Mutational analysis of a minibinder designed against nucleoside diphosphate kinase

The starting design, a 63-residue minibinder, sat on nucleoside diphosphate kinase with its first helix along a largely hydrophobic patch and the end of its second helix tucked alongside.

Target sequence: MDRTFIMIKPDGIQRGLVGEIIHRFEMRGMKIVALKLMKISEELAQKHYAEHVGKKFFPTLLKYITSAPVIVAIIEGLDAVQQVRKMVGSTLPSEAAVGTIRHDYGQELPLNVIHASDSHSSAEREIGLYFDDDEILEYELDEYKWVFSFQDD

Starting binder sequence: GEDDPNESGAAYIRRLQREIFENSVDQLLERRVAASGGVPSQAQLRAWRREAMRISRIELAEL

Structure prediction before any mutation:
């Protein structure tokens, strides 16, 4: 089992897509192990986007990222980092495969609805930035016997 | 919104998005001109700005 980080961006929230997006992960048999609506603090935004500090747009990016709420979650499943990225689709909505979130709901960059971690190391980093250990819940889904074929107790 | 009581929250957010985009485009173009080592033609500047806009849209979407 693997864990990845997602963020439903302000445009995804404003378009009323939160329930739809979460539902897609659940229909795939993936487990939500953390979920919150939050406003990103300036301190957190500086940590998350630290690689952009020297860019001309960075001061305005901080204002933007901290100006509207996002929904962040941790999604657990087999190969979750890669599989969630496939469900999200290409960064370019016009090139995203039919049935992906970005194809189905994105029209024009930069408004592409959702962020998902692009690697295991990015997922670990982003999870650690956005969630405390007590916000990540360990629990069993009764439906797992219908999702996985080789789970032994 | 922020700093302007007559600006809606939605208008404020769109203004920030535009400013981020424009600053990204401007920095990419400035770097391209500096790297060229010469005085670019108006046709070159238009082409370079168009490419900077394309790159900037992708970069911001990945933020």
């Amino acid at each position: 089992m693997d864990r990845t980080f997602i963020m439903i961006k302000p445009d995804g929230i404003q378009r009323g897509l939160v329930g739809e997006i979460i539902h897609r992960f659940e229909m795939r048999g993936m487990k939500i192990v953390a979920l919150k609506l939050m406003k990103i603090s300036e301190e957190l935004a500086q940590k998350h986007y630290a690689e952009h500090v020297g860019k001309k747009f960075f001061p305005t990016l901080l204002k933007y990222i901290t100006s509207a709420p996002v929904i962040v979650a941790i999604i657990e499943g087999l190969d979750a980092v890669q599989q969630v990225r496939k469900m999200v689709g290409s960064t370019l909505p016009s090139e995203a495969a039919v049935g992906t979130i970005r194809h189905d709901y994105g029209q024009e960059l930069p408004l592409n609805v959702i962020h998902a971690s692009d690697s295991h190391s990015s997922a670990e980093r982003e999870i650690g930035l956005y969630f405390d250990d007590d916000e990540i819940l360990e629990y069993e889904l009764d439906e797992y016997k219908w999702v996985f074929s080789f789970q032994d107790d | 919104g922020e700093d302007d009581p007559n600006e809606s929250g939605a208008a404020y957010i769109r203004r920030l998005q535009r400013e981020i985009f424009e600053n990204s485009v401007d920095q990419l173009l400035e770097r391209r001109v500096a790297a060229s080592g010469g005085v670019p033609s108006q046709a070159q500047l238009r082409a370079w700005r168009r490419e900077a806009m394309r790159i900037s849209r992708i970069e911001l979407a990945e933020l």

All structures were modeled, and every effect on binding is a prediction rather than a measurement. Each mutant was made from and compared with the reference, the best design up to that point.

The mutation p.Leu16Asn replaced a first-helix leucine that rested against target Thr60, Lys63 and Tyr64. There was reason to expect that it weakened binding. The mutant could not be placed reliably on the target, so loss of hydrophobic packing was only an inference.

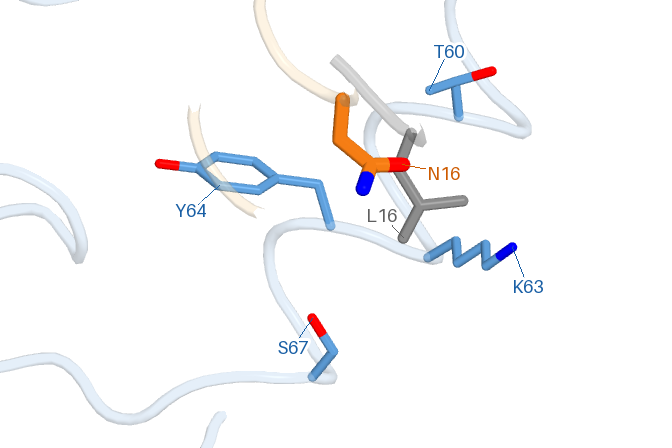
p.Leu16Asn, with the old side chain gray, the new one orange, and target Thr60, Lys63, Tyr64 and Ser67 blue. Throughout, dashed lines are the polar contacts of just the one model drawn; the text follows the consensus of the predictions, so the two can differ.

In p.Arg31Glu, the charge was reversed at a first-helix position lacking stable target contact. The mutant showed better predicted binding and became the reference. Glu31 also made no stable contact, and binder Glu59 lost its contacts with target Lys55 and Phe57, leaving the gain unexplained.

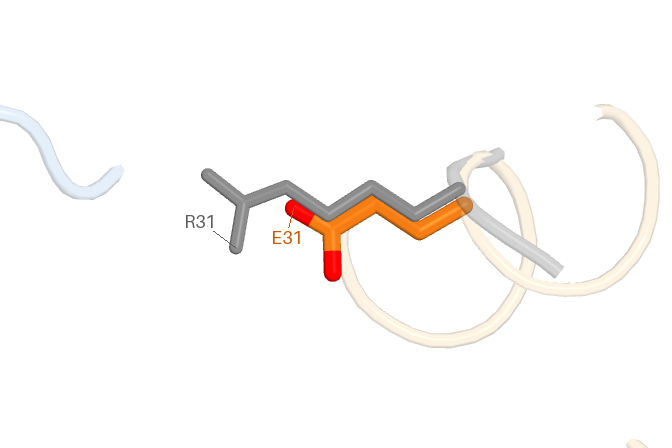
p.Arg31Glu, with no target residue near enough to draw.

The combination p.Asp26Glu + p.Leu60Trp + p.Leu63Ala altered an aspartate grazing target Lys56, a second-helix leucine on target Phe57 and Pro110, and the terminal leucine among target Tyr49, His52, Phe57 and Leu61. It was expected to bind less avidly than the reference. Glu26 formed a salt bridge with target Lys56 and Trp60 reached target Leu61 and Tyr64, but Ala63 kept only target Tyr49. Lost terminal packing may have outweighed the additions, although no mutation was isolated.

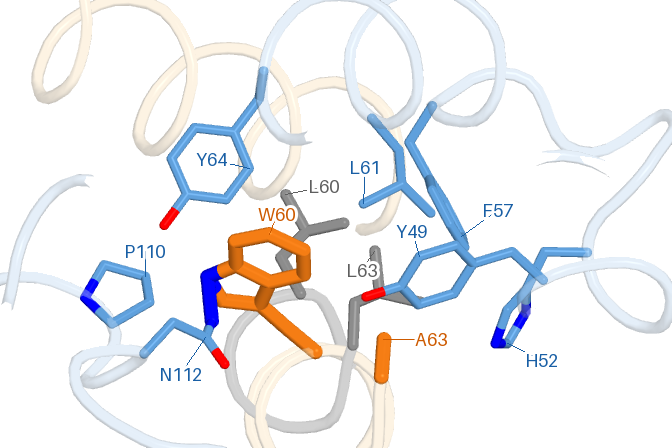
p.Leu60Trp + p.Leu63Ala beside target Tyr49, His52, Phe57, Leu61, Tyr64 and Pro110.

The mutation p.Glu19Tyr, at a first-helix glutamate hydrogen-bonded to target Thr60, was evaluated, and the computed call was strongly unfavorable. Tyrosine touched that threonine without the bond, and binder Leu60 and Leu63 left target Phe57, suggesting that the bulky ring disturbed the wider fit.

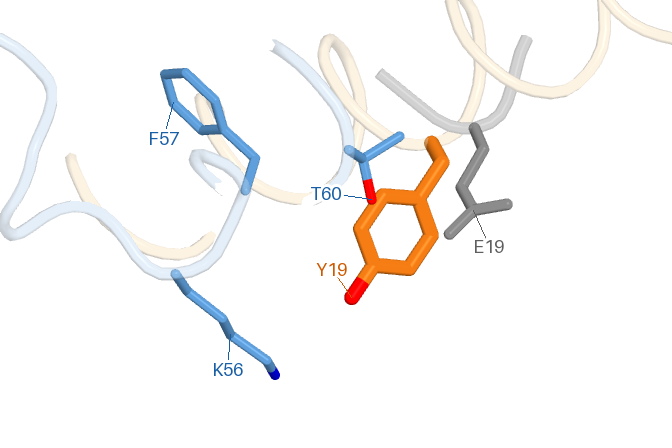
p.Glu19Tyr beside target Lys56, Phe57 and Thr60.

In p.Ile20Met + p.Ile58Met + p.Leu63Lys, the terminal leucine changed along with Ile20, which lay on target Phe57, Thr60, Leu61 and Tyr64, and Ile58, which met target Leu92. There was reason to expect much weaker binding. Met20 lost target Phe57, Met58 shifted to target Thr91 and Leu109, and Lys63 added a hydrogen bond to target His52. Altered packing or a charge among hydrophobic neighbors could have been responsible.

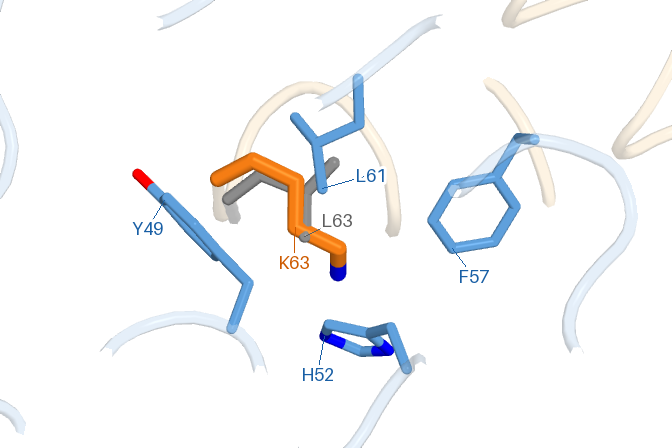
p.Leu63Lys among target Tyr49, His52, Phe57 and Leu61.

The mutations p.Gln17Phe + p.Glu19Tyr + p.Asn23Glu replaced the first helix's hydrogen-bond partners for target Tyr64 and Thr60, and an asparagine against target Lys56 and Phe57. The mutant showed poorer modeled binding. Phe17 contacted target Tyr64, Pro110 and Leu111, while Glu23 hydrogen-bonded to target Thr60, which Tyr19 only grazed. The loss was smaller than with p.Glu19Tyr alone, suggesting partial compensation.

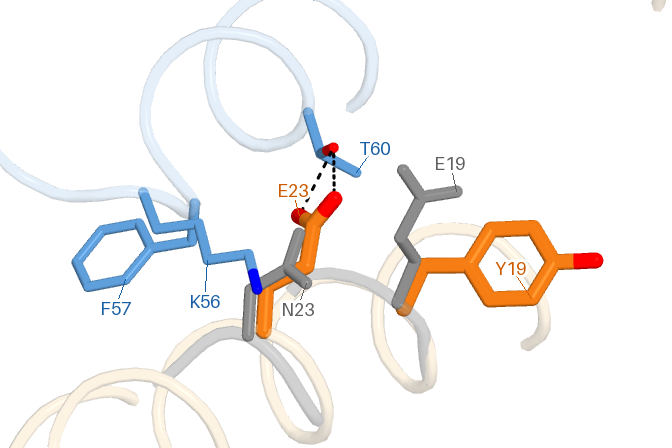
p.Glu19Tyr + p.Asn23Glu near target Lys56, Phe57 and Thr60.

With p.Leu16Ile + p.Ile20Leu + p.Asn23Thr, three first-helix residues facing the target stretch from Lys56 to Tyr64 were exchanged. This binder was expected to bind about as avidly as the reference, which was retained. Ile16 lost target Thr60, but Leu20 and Thr23 kept their predecessors' partners, perhaps because sizes changed little.

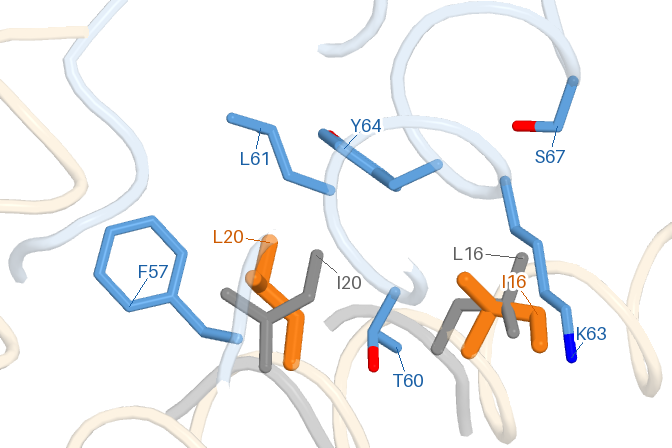
p.Leu16Ile + p.Ile20Leu beside target Phe57, Thr60, Leu61, Lys63 and Tyr64.

For p.Tyr12Arg, at a first-helix tyrosine that brushed target Lys63 and Ser67, the computed call was favorable, and the mutation was carried forward. Arg12 only skimmed the serine, but binder Glu2 gained a salt bridge to target Lys63, and binder Ile13 reached target Pro10 and Asp11. The benefit was probably indirect.

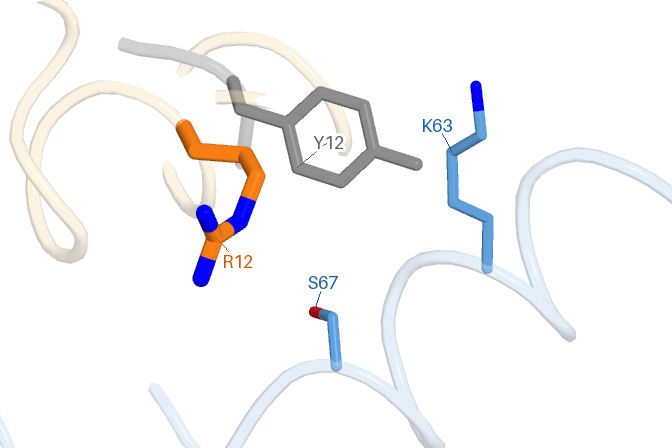
p.Tyr12Arg near target Lys63 and Ser67.

The mutation p.Arg12Asn shortened that arginine beside target Ser67. There was reason to expect weaker binding. Asn12 had no lasting contact, and the new interactions of binder Glu2 and Ile13 disappeared. Asparagine's low helix propensity may have unsettled this segment.

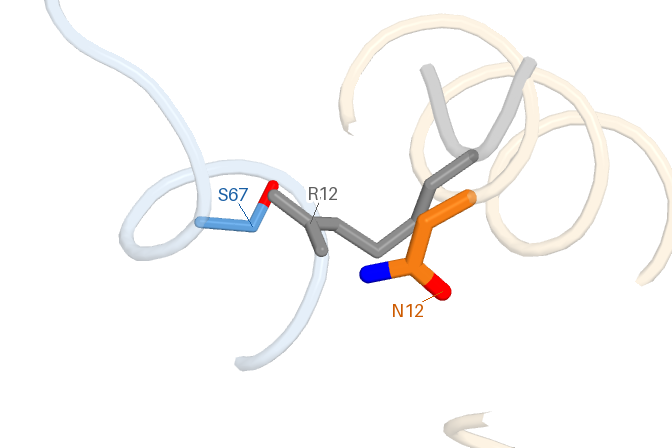
p.Arg12Asn near target Ser67.

In p.Glu2Asp + p.Ile58Leu + p.Glu59Gln, the original residues respectively paired with target Lys63, rested on target Leu92 and grazed target Lys55. The mutant showed far poorer predicted binding. Asp2 kept the salt bridge, Leu58 added target Leu109 and Gln59 met target Phe57, but binder Ile13 and Gln17 lost interactions with target Asp11. The first helix may have shifted, though no single mutation could be blamed.

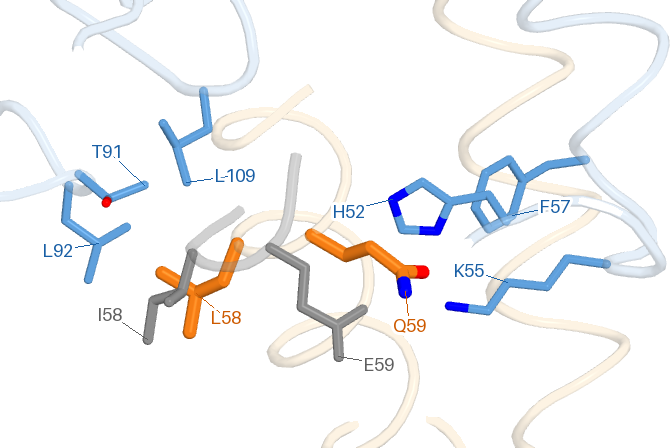
p.Ile58Leu + p.Glu59Gln near target Lys55, Phe57, Leu92 and Leu109.

On its own, p.Leu16Ile replaced the leucine spanning target Thr60, Lys63 and Tyr64. The mutant was expected to bind far less avidly than the reference. Ile16 retained only the tyrosine, suggesting that branching near the backbone limited its reach. The earlier combination had tolerated this mutation, so its cost apparently depended on the surrounding sequence.

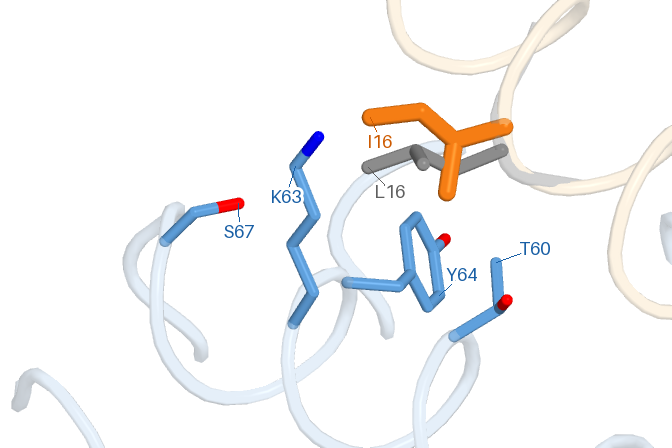
p.Leu16Ile beside target Thr60, Lys63, Tyr64 and Ser67.

The mutation p.Gln27Asn shortened a first-helix glutamine hydrogen-bonded to the backbone of target Lys56. Its predicted effect was strongly unfavorable. Asn27 still touched the lysine but lost the bond, probably because its amide fell one methylene short.

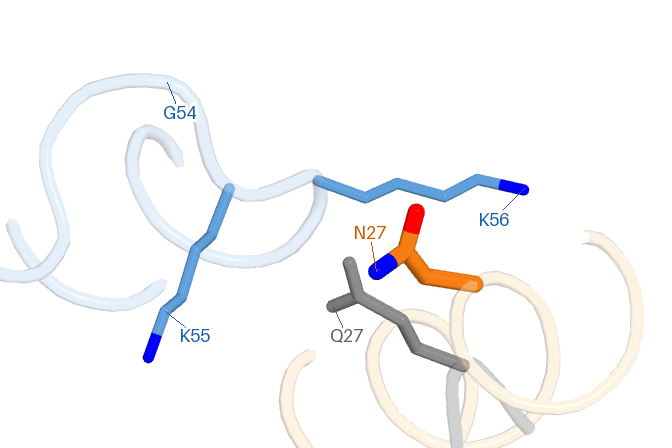
p.Gln27Asn beside target Gly54, Lys55 and Lys56.

The combination p.Glu22Arg + p.Asn23Leu + p.Gln42Glu changed the asparagine against target Lys56 and Phe57 and, in each helix, one residue without stable target contact. There was reason to expect stronger binding, and all three mutations entered the reference. Leu23 kept both partners, while Arg22 and Glu42 stayed off the interface. Leucine plausibly suited both the helix and the neighboring aromatic ring, but its contribution was not isolated.

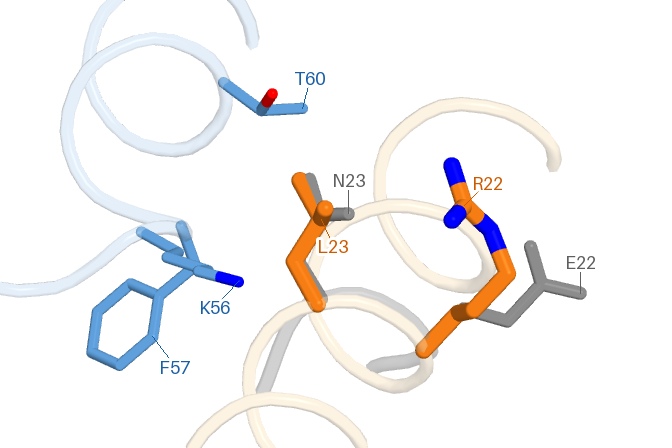
p.Glu22Arg + p.Asn23Leu near target Lys56, Phe57 and Thr60.

At the end of the second helix, p.Glu62Pro removed a glutamate that formed a salt bridge with target Arg85 and touched target Thr91, close to the like-charged target Asp118. The mutant showed much poorer computed binding. Pro62 kept only a backbone hydrogen bond to target His115. The missing charge pair and proline's constrained backbone probably both contributed.

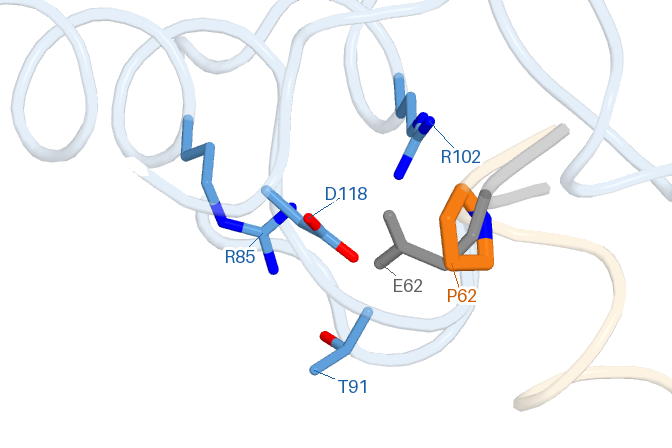
p.Glu62Pro among target Arg85, Thr91, Arg102 and Asp118.

With p.Arg12Met, replacing an arginine in light contact with target Lys63 and Ser67, the binder was expected to bind about as avidly as the reference, so arginine was kept. Met12 brushed the serine and no contacts changed elsewhere, suggesting that a long, helix-compatible side chain mattered more than charge.

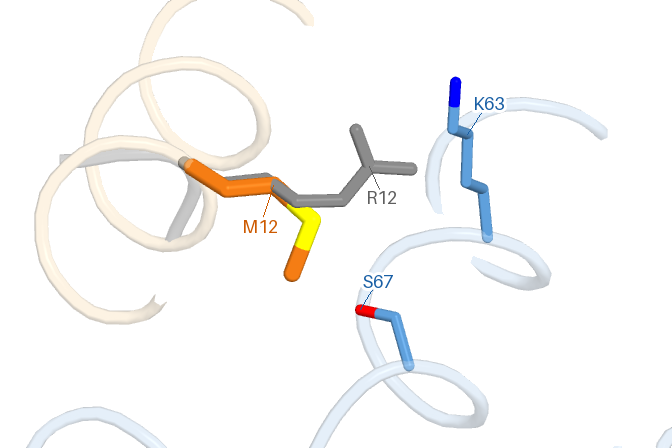
p.Arg12Met near target Lys63 and Ser67.

The mutation p.Gln27Thr replaced the glutamine that lay against target Lys55 and Lys56 and bonded to the latter's backbone. The computed call was strongly unfavorable. Thr27 scarcely reached target Lys56, and binder Glu59 lost its salt bridge to target Lys55. Like asparagine, threonine appeared too short.

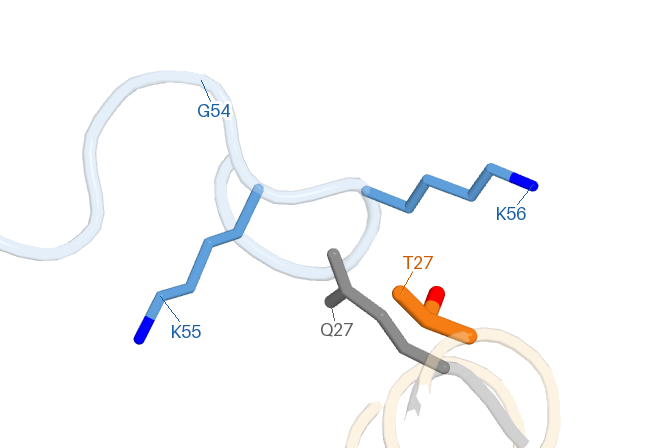
p.Gln27Thr beside target Gly54, Lys55 and Lys56.

The best design overall carried p.Tyr12Arg + p.Glu22Arg + p.Asn23Leu + p.Arg31Glu + p.Gln42Glu. It was predicted to bind far better than the starting design, with a confidently modeled interface.

Final binder sequence: GEDDPNESGAARIRRLQREIFRLSVDQLLEERVAASGGVPSEAQLRAWRREAMRISRIELAEL

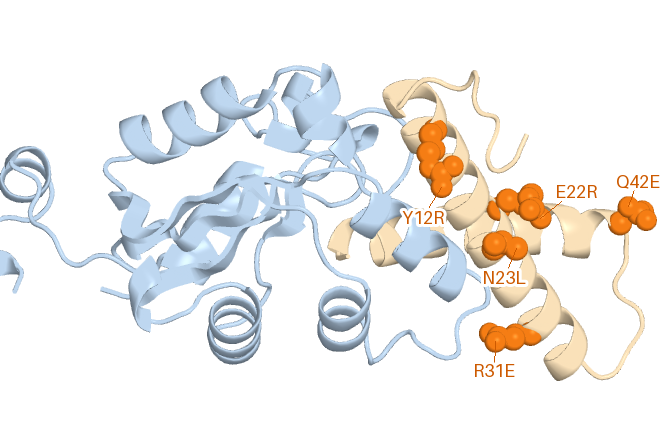
The final complex, with the target pale blue, the binder pale orange and side chains differing from the start as orange spheres.

Overall, the predictions favored aliphatic side chains at binder positions 13, 16, 20, 23, 60 and 63, covering the target surface around Phe57, Leu61 and Tyr64, with leucine preferred at 16. Around these they favored binder Glu19 at target Thr60, Gln27 reaching the backbone of target Lys56, and Glu62 paired with target Arg85. At the binder's periphery, arginine or methionine suited position 12, and glutamate suited position 31. The predictions argued against asparagine at 12 or 16, tyrosine at 19, shorter side chains at 27, proline at 62 and, on evidence from combinations only, alanine or lysine at 63.